The starting design was an antibody Fv that used all six CDR loops to engage an archaeal PRC-barrel domain-containing protein. All structures were modeled, and their consequences for binding are estimates that have not been tested experimentally.

Target sequence: MVKRLTNLTGIEIYTEDGCRVGELEDIVIDPENGKILGILIPKPSKKFLKRTNLDTESKIMLPYAAIKSIGDIVLVKNVVLGVKS

Starting design: VH: QVQLQQSGPDVVRPGVSVKISCKGSGYTFTRYFMHWVKQSHAKSLEWIGVINPKDDETKYNQKFKGKAAITVDKSSSTAYLELARLTSEDSAIYYCASNQALEPMRYWGQGTSVTVSS VL: DIVLTQSPATLSVTPGDSVSLSCRASQTDNNILHWYQQKSHESPRLLIKYANMRASGIPSRFSGSGSGTDFTLSINSVETEDFGMYFCQQYDYENNTFGAGTKLELK

Modelled complex:
Amino acid sequence: MVKRLTNLTGIEIYTEDGCRVGELEDIVIDPENGKILGILIPKPSKKFLKRTNLDTESKIMLPYAAIKSIGDIVLVKNVVLGVKS
Amino acid sequence: QVQLQQSGPDVVRPGVSVKISCKGSGYTFTRYFMHWVKQSHAKSLEWIGVINPKDDETKYNQKFKGKAAITVDKSSSTAYLELARLTSEDSAIYYCASNQALEPMRYWGQGTSVTVSS
Amino acid sequence: DIVLTQSPATLSVTPGDSVSLSCRASQTDNNILHWYQQKSHESPRLLIKYANMRASGIPSRFSGSGSGTDFTLSINSVETEDFGMYFCQQYDYENNTFGAGTKLELK
């Protein structure tokens, strides 16, 4: 089934362990081959930024390889957190 | 300019411990995770573990639990790898490497050679 | 435990040749895969992140592809500075494993 980008915009993004990351804003494409590189999150949650040691108010791109599933929410692998036991 | 500067080579006898340092500069030390990687004489790379300097949380490759201990000193922006009960199998080059979240290991130290001489 | 199998172990080429280096993961789930270059007497250098994204400062002759279990590093028109070791790495929350490497050498 084909999904339109406007249907994906605003979808909530969570890590596998339940940390809210933020909302999907846009998709990044490599112009040389048309492959999806990742998704843009302009306002990551404070909890996610704290876990990852990223600057507050940082816009981030989640690499496409980090996406586990896309449904009612986007689920991402915990690997994006760095260190978690 | 980001730089990871490691301590010099060590030649040690079997059964003792060694502590390797890695001093980071040119970035905010607590924002980057610090990894340690072993490169044996067969050239293969093995990940040892990682520390988050912000809160001292660590994660280790199961193979190196009981062998390796990773610590940091935030005031000197220095990470340490301690290797215990050395054997000839521990003879290798040891690298520190750092990354921000969402990035793989972008910055690498120059390596520290450890030679266990019997 | 994930095993990364790199092939070939050694690749002998002439400058100007285009080559492909293979990395196969033993895990069947989506793998998060990166590529590093290591020249003689140097530290590893990040080339490709997340299978297909060039790291900053990496020339466009390097590209990565693949997903699932099969990944490829391609070098279009090898230059003399490209000789050395190439390692793939699975790096995710659960796993951090390197392949044994492919040596790229002058024929």
């Amino acid at each position: 089934m084909v999904k339109r980008l406007t249907n994906l915009t605003g979808i909530e993004i969570y890590t596998e362990d339940g940390c809210r990351v933020g909302e999907l804003e846009d998709i990044v494409i490599d112009p040389e081959n048309g492959k999806i590189l990742g998704i843009l999150i302009p306002k990551p949650s404070k909890k996610f930024l704290k876990r990852t040691n990223l600057d507050t108010e940082s816009k981030i791109m989640l690499p496409y390889a980090a996406i586990k599933s896309i449904g009612d929410i986007v689920l991402v692998k915990n690997v994006v957190l760095g260190v978690k036991s | 300019q980001v730089q990871l500067q490691q301590s010099g080579p060590d030649v040690v006898r079997p059964g003792v411990s060694v502590k390797i340092s890695c001093k980071g500069s040119g970035y905010t030390f607590t924002r980057y995770f610090m990894h340690w990687v072993k490169q044996s004489h067969a050239k293969s790379l093995e990940w040892i573990g990682v520390i988050n300097p912000k809160d001292d949380e660590t994660k280790y490759n199961q193979k190196f639990k009981g062998k390796a201990a990773i610590t940091v000193d935030k005031s000197s922006s220095t990470a340490y790898l301690e290797l215990a009960r050395l054997t000839s199998e521990d003879s290798a080059i040891y690298y520190c490497a750092s990354n921000q979240a969402l990035e793989p290991m972008r910055y690498w130290g120059q390596g520290t050679s450890v030679t266990v001489s019997s | 435990d994930i095993v990364l199998t790199q092939s070939p172990a050694t690749l002998s080429v002439t400058p100007g040749d285009s080559v492909s280096l293979s990395c196969r993961a033993s895990q069947t789930d989506n793998n998060i895969l990166h590529w590093y270059q290591q020249k003689s007497h140097e530290s590893p250098r990040l080339l490709i992140k997340y299978a297909n994204m060039r790291a900053s400062g990496i020339p466009s002759r390097f590209s990565g592809s693949g997903s699932g279990t099969d990944f490829t590093l391609s070098i279009n028109s090898v230059e003399t500075e490209d000789f050395g070791m190439y390692f793939c790495q699975q790096y995710d929350y659960e796993n951090n494993t390197f392949g044994a490497g492919t040596k790229l050498e002058l024929k």

Numbering runs sequentially along each chain. Residues marked HC (heavy chain) or LC (light chain) belong to the binder, and all others to the target. In CDR-H3, HC Ala101 lay against Thr52 and Leu54, and HC Leu102 against Ile60, Leu62 and Val80. CDR-H1 and CDR-H2 met the loops around Asn53 and Val83, while the light chain spanned Met61 to Ala65 and Lys77 to Val79. Each variant was compared with the parent sequence, the best design up to that point.

As a result of HC p.Arg31Gly + HC p.Leu102Ser, much predicted affinity was lost. HC Arg31 had only grazed the target, whereas HC Leu102 had packed against three aliphatic side chains. The variant could not be placed reliably, plausibly because a small, polar serine left that patch uncovered.

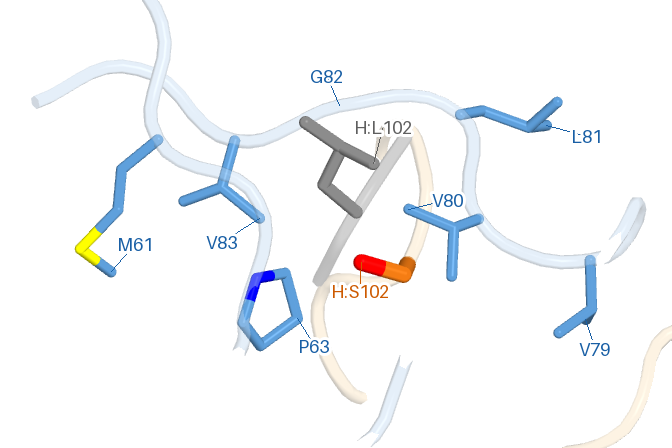
HC p.Leu102Ser near target Met61, Val79 and Val80, with the old side chain gray, the new one orange and the target blue. Only one of the repeated predictions is pictured each time, with dashes for its possible hydrogen bonds; the text follows the consensus of the predictions, so the two can differ.

For HC p.Thr58Ile + HC p.Ala101Tyr, the computed verdict was a large loss. No dependable binding mode emerged. HC Thr58 had been peripheral, so the likelier cause was an aromatic ring crowding the site that alanine had occupied against Thr52 and Leu54.

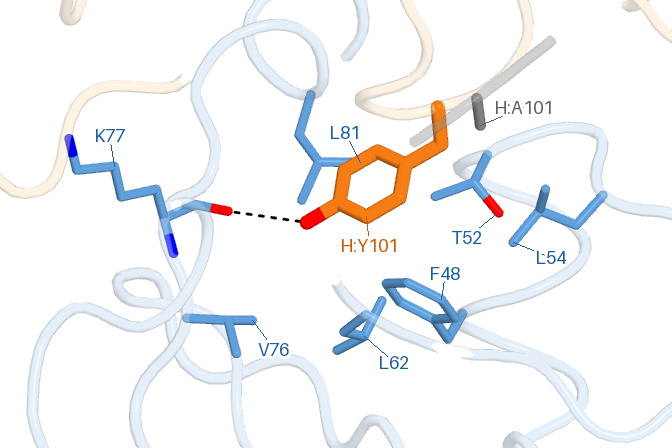
HC p.Ala101Tyr with target Phe48, Thr52 and Leu54.

Where HC p.Asn52Ile + LC p.Tyr91Glu were made, predicted affinity climbed. HC Ile52 exchanged a hydrogen bond to Asn53 for packing on Val83 and Lys84, and LC Glu91 rested on Val79, which the tyrosine had scarcely reached. HC Lys59 gained contact with Val83 and LC Ile32 with Ala66, while HC Lys54 left Asn53. Fuller burial of Val83 may have outweighed the lost bond. Both mutations entered the parent sequence.

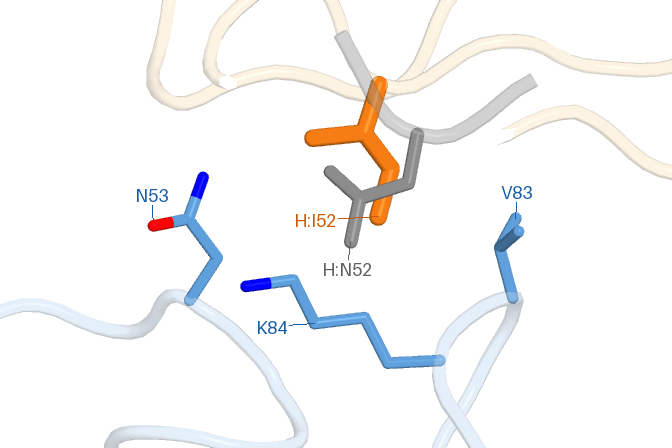
HC p.Asn52Ile with target Asn53, Val83 and Lys84.

The HC p.Arg31Tyr + LC p.Tyr50Phe + LC p.Tyr93His variant was expected to bind less tightly than the parent sequence. HC Arg31 had by then formed a salt bridge with Asp55, which tyrosine could not replace. LC Phe50 kept the earlier packing, but LC His93 lacked the tyrosine's hydrogen bond to the Lys84 backbone. Some heavy-chain packing on Val83 and Ile60 also disappeared.

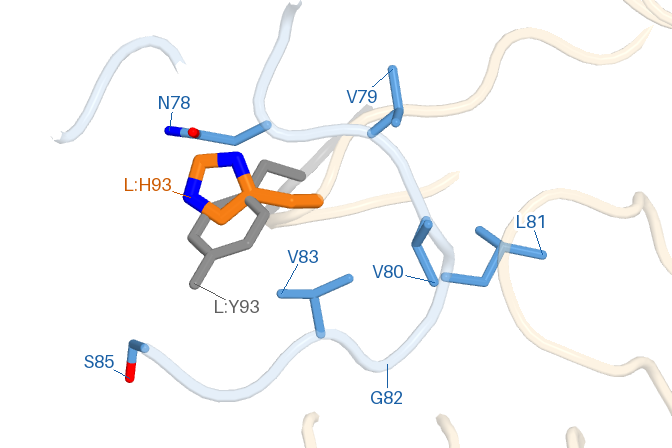
LC p.Tyr93His with target Asn78, Val79 and Val83.

Introduced together, HC p.Arg31Asn + LC p.Ile32Phe + LC p.Glu91Tyr severely compromised modeled affinity. LC Ile32 had fitted among Ala65, Ala66, Lys77 and Val79, with LC Glu91 also on Val79. Two rings may have overfilled this space, and asparagine could not form the salt bridge, but the position of the variant was too uncertain to tell.

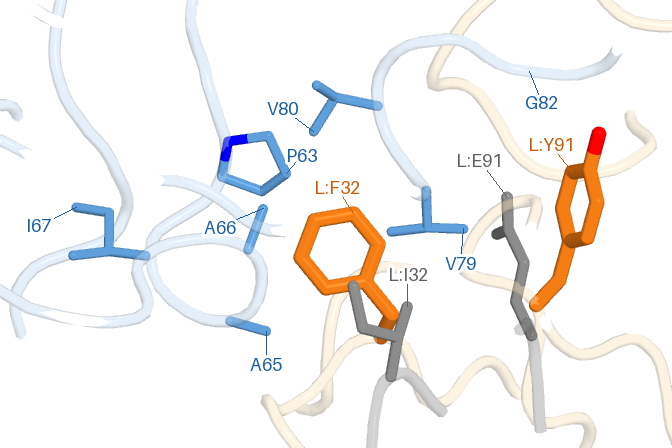
LC p.Ile32Phe + LC p.Glu91Tyr, superposed on the earlier design's pose, near target Ala65, Ala66 and Val79.

In the HC p.Glu57Gly + HC p.Leu102His variant, predicted binding was far weaker, and no convincing complex was obtained. Glycine removed a side chain that had lain on Lys84, and histidine offered a polar ring to the hydrophobic patch that leucine had covered.

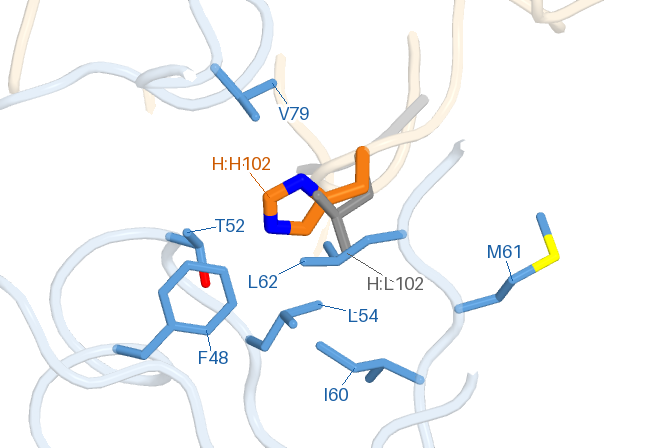
HC p.Leu102His with target Leu54, Ile60 and Leu62.

As a result of LC p.Asn52Ile, predicted affinity was gained. The asparagine in CDR-L2 had only brushed Ile36 and Leu37, whereas isoleucine packed on Lys35 and Leu37. The benefit belonged to this single mutation and probably came from covering nonpolar surface at the rim of the interface. It was carried forward.

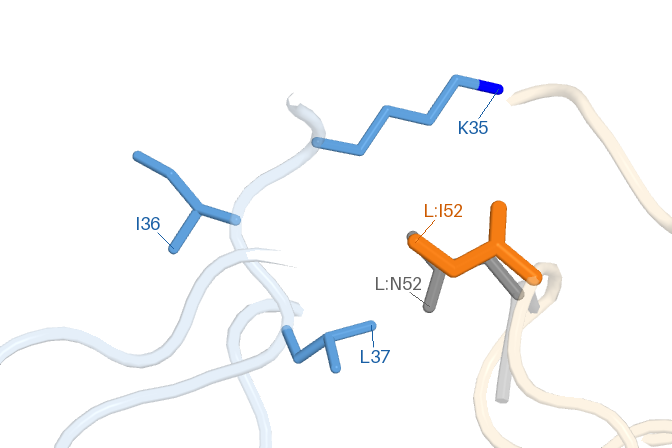
LC p.Asn52Ile with target Lys35, Ile36 and Leu37.

For LC p.Glu91Arg + LC p.Tyr93Asn, the modeled verdict was a loss. LC Arg91 still touched Val79. LC Asn93 bonded to the Val79 backbone, but gave up the tyrosine's packing on Asn78 and its bond to Lys84, and LC Asn30 lost its backbone hydrogen bond to Lys77. The new bond apparently did not compensate.

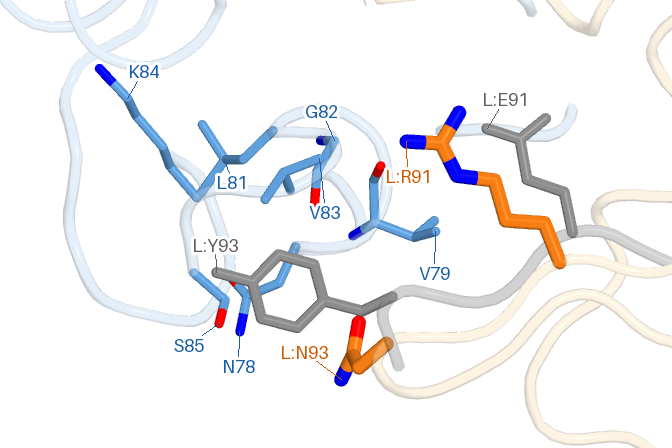
LC p.Glu91Arg + LC p.Tyr93Asn with target Asn78, Val79 and Lys84.

Where HC p.Glu57Tyr + LC p.Asn30Gln + LC p.Ile52Gln were made, computed affinity slipped. HC Tyr57 gained packing on Lys84, but LC Gln30 made no lasting contact in place of the bond to Lys77. LC Gln52 kept Lys35 and bonded to the Ile36 backbone while releasing Leu37, consistent with a preference for a nonpolar residue there.

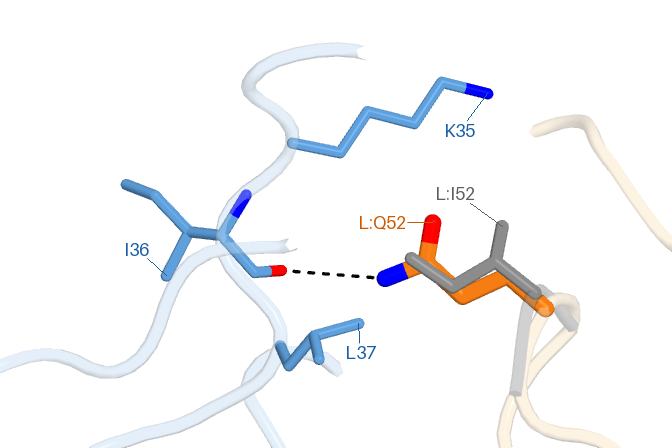
LC p.Ile52Gln with target Lys35, Ile36 and Leu37.

The HC p.Leu102Gly + LC p.Asn31Asp + LC p.Tyr50Phe variant was expected to bind far less tightly, and had no well-defined placement. LC Asn31 had been marginal, and LC Phe50 had previously preserved packing on Pro63. Suspicion therefore fell on removal of the HC Leu102 side chain.

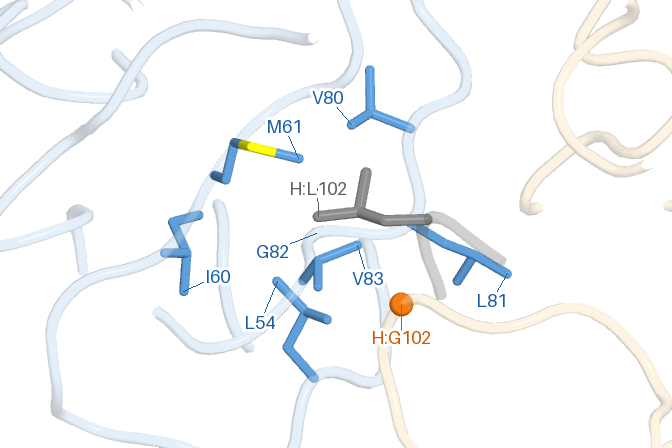
HC p.Leu102Gly with target Leu54, Ile60 and Val80.

Introduced into the binder, HC p.Phe33Gly + HC p.Ala101Ile + LC p.Tyr50Gly greatly reduced predicted affinity. The glycines removed rings that had covered Gly82, Val83 and Pro63, while isoleucine added bulk beside Thr52 and Leu54. Without a trustworthy pose, lost packing could not be distinguished from crowding.

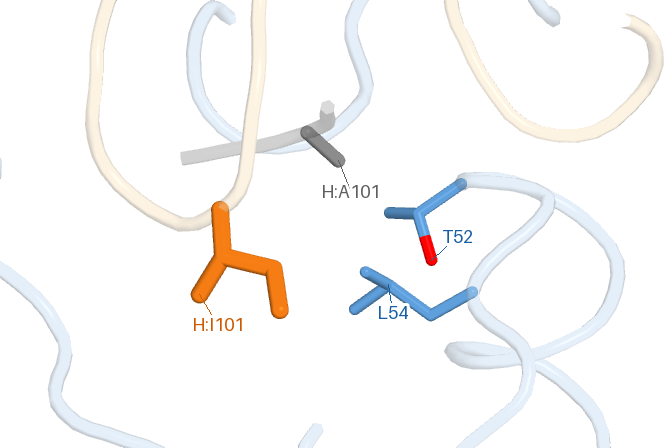
HC p.Ala101Ile, superposed on the earlier design's pose, with target Thr52 and Leu54.

In the HC p.Arg31Thr + LC p.Ile32Leu + LC p.Ile52Glu variant, modeled binding was much weaker. HC Thr31 traded the Asp55 salt bridge for a backbone hydrogen bond to Asn53, and LC Glu52 traded packing on Lys35 and Leu37 for a salt bridge to Lys35. LC Leu32 additionally reached Val80, but LC Asn30 lost its bond to Lys77. Exposed salt bridges often contribute little, yet these exchanges did not fully explain so large a decline.

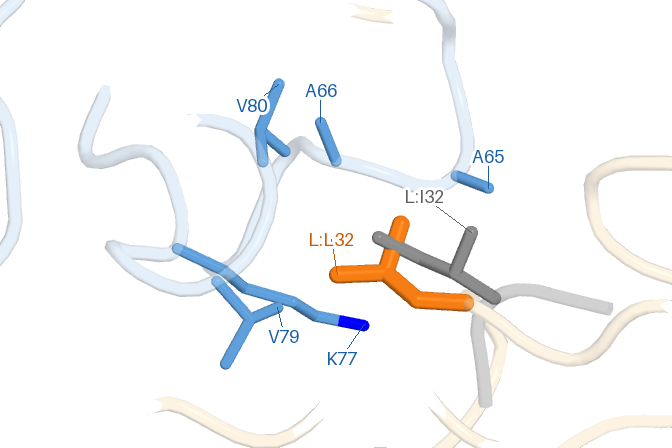
LC p.Ile32Leu with target Ala65, Ala66, Val79 and Val80.

As a result of HC p.Phe33Tyr + HC p.Glu57Tyr + LC p.Tyr93Thr, predicted affinity rose. HC Tyr33 retained packing on Gly82 and Val83 and added a hydrogen bond to the Thr52 backbone. HC Tyr57 covered Val83 and Lys84, which glutamate had hardly touched. LC Thr93 lost the bond to Lys84 but packed on Asn78, Val79 and Ser85, and HC Arg31 ceased packing on Asp55. All three mutations were kept, although their individual contributions were unresolved.

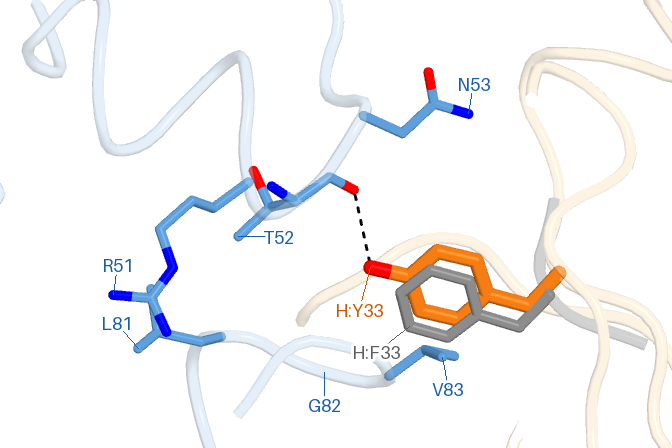
HC p.Phe33Tyr with target Thr52, Gly82 and Val83.

For HC p.Leu102Arg + LC p.Asp29Glu + LC p.Tyr50Trp, the computed verdict was a large loss. HC Arg102 touched Leu54 and Val80 but abandoned Ile60 and Leu62, as might be expected of a charge unsuited to that patch. Neighboring contacts with Thr52, Asn53 and Gly82 also disappeared. LC Glu29 remained peripheral, and neither the reach of LC Trp50 to Met61 nor a new salt bridge between HC Lys54 and Asp55 offset the losses.

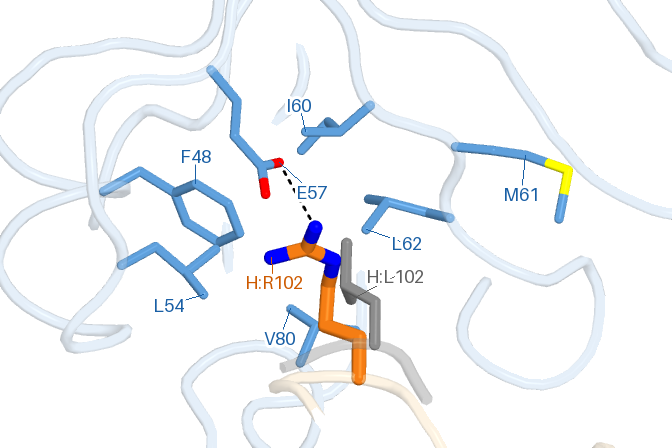
HC p.Leu102Arg with target Leu54, Ile60, Leu62 and Val80.

Where HC p.Ile52Asn + HC p.Tyr57Glu restored two starting residues, predicted affinity fell. HC Asn52 regained its hydrogen bond to Asn53 and still touched Val83, but both positions released Lys84. The salt bridge from HC Asp55 to Lys84 and the bond from HC Lys59 to the Val83 backbone were lost, and HC Tyr33 switched its bond from Thr52 to Leu81. The isoleucine and tyrosine thus appeared jointly to secure this loop.

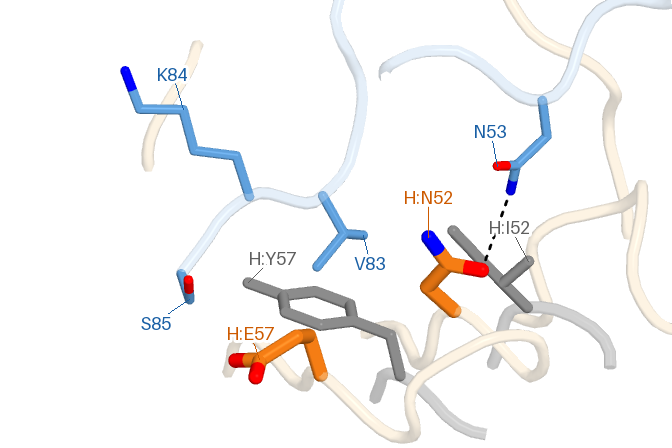
HC p.Ile52Asn + HC p.Tyr57Glu with target Asn53, Val83 and Lys84.

The best design carried HC p.Phe33Tyr + HC p.Asn52Ile + HC p.Glu57Tyr + LC p.Asn52Ile + LC p.Tyr91Glu + LC p.Tyr93Thr. Its interface was modeled with confidence, and its predicted binding was far better than that of the starting design.

Final design: VH: QVQLQQSGPDVVRPGVSVKISCKGSGYTFTRYYMHWVKQSHAKSLEWIGVIIPKDDYTKYNQKFKGKAAITVDKSSSTAYLELARLTSEDSAIYYCASNQALEPMRYWGQGTSVTVSS VL: DIVLTQSPATLSVTPGDSVSLSCRASQTDNNILHWYQQKSHESPRLLIKYAIMRASGIPSRFSGSGSGTDFTLSINSVETEDFGMYFCQQEDTENNTFGAGTKLELK

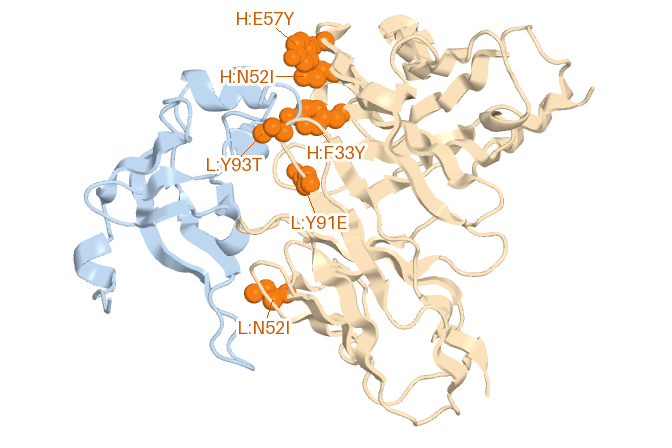
The final complex, with the target pale blue, the binder pale orange and side chains that differ from the start as orange spheres.

Overall, the predictions favored leucine at HC 102 against Ile60, Leu62 and Val80, beside a small alanine at HC 101. Every variant altering either fared much worse, although each also carried other mutations. Around Val83 and Lys84, they favored isoleucine at HC 52 and tyrosines at HC 33 and HC 57, supported by polar contacts from HC Asp55 and HC Lys59. On the light chain, the clearest preference was for isoleucine at LC 52 against Leu37. The favored arrangement also kept LC Ile32, LC Glu91 and LC Thr93 around Val79, the LC Tyr50 ring on Pro63, and the LC Asn30 backbone bond to Lys77. The models argued against shrinking HC Leu102 or making it polar, enlarging HC Ala101, replacing interface rings with glycine, and exchanging nonpolar packing for polar bonds at the rim.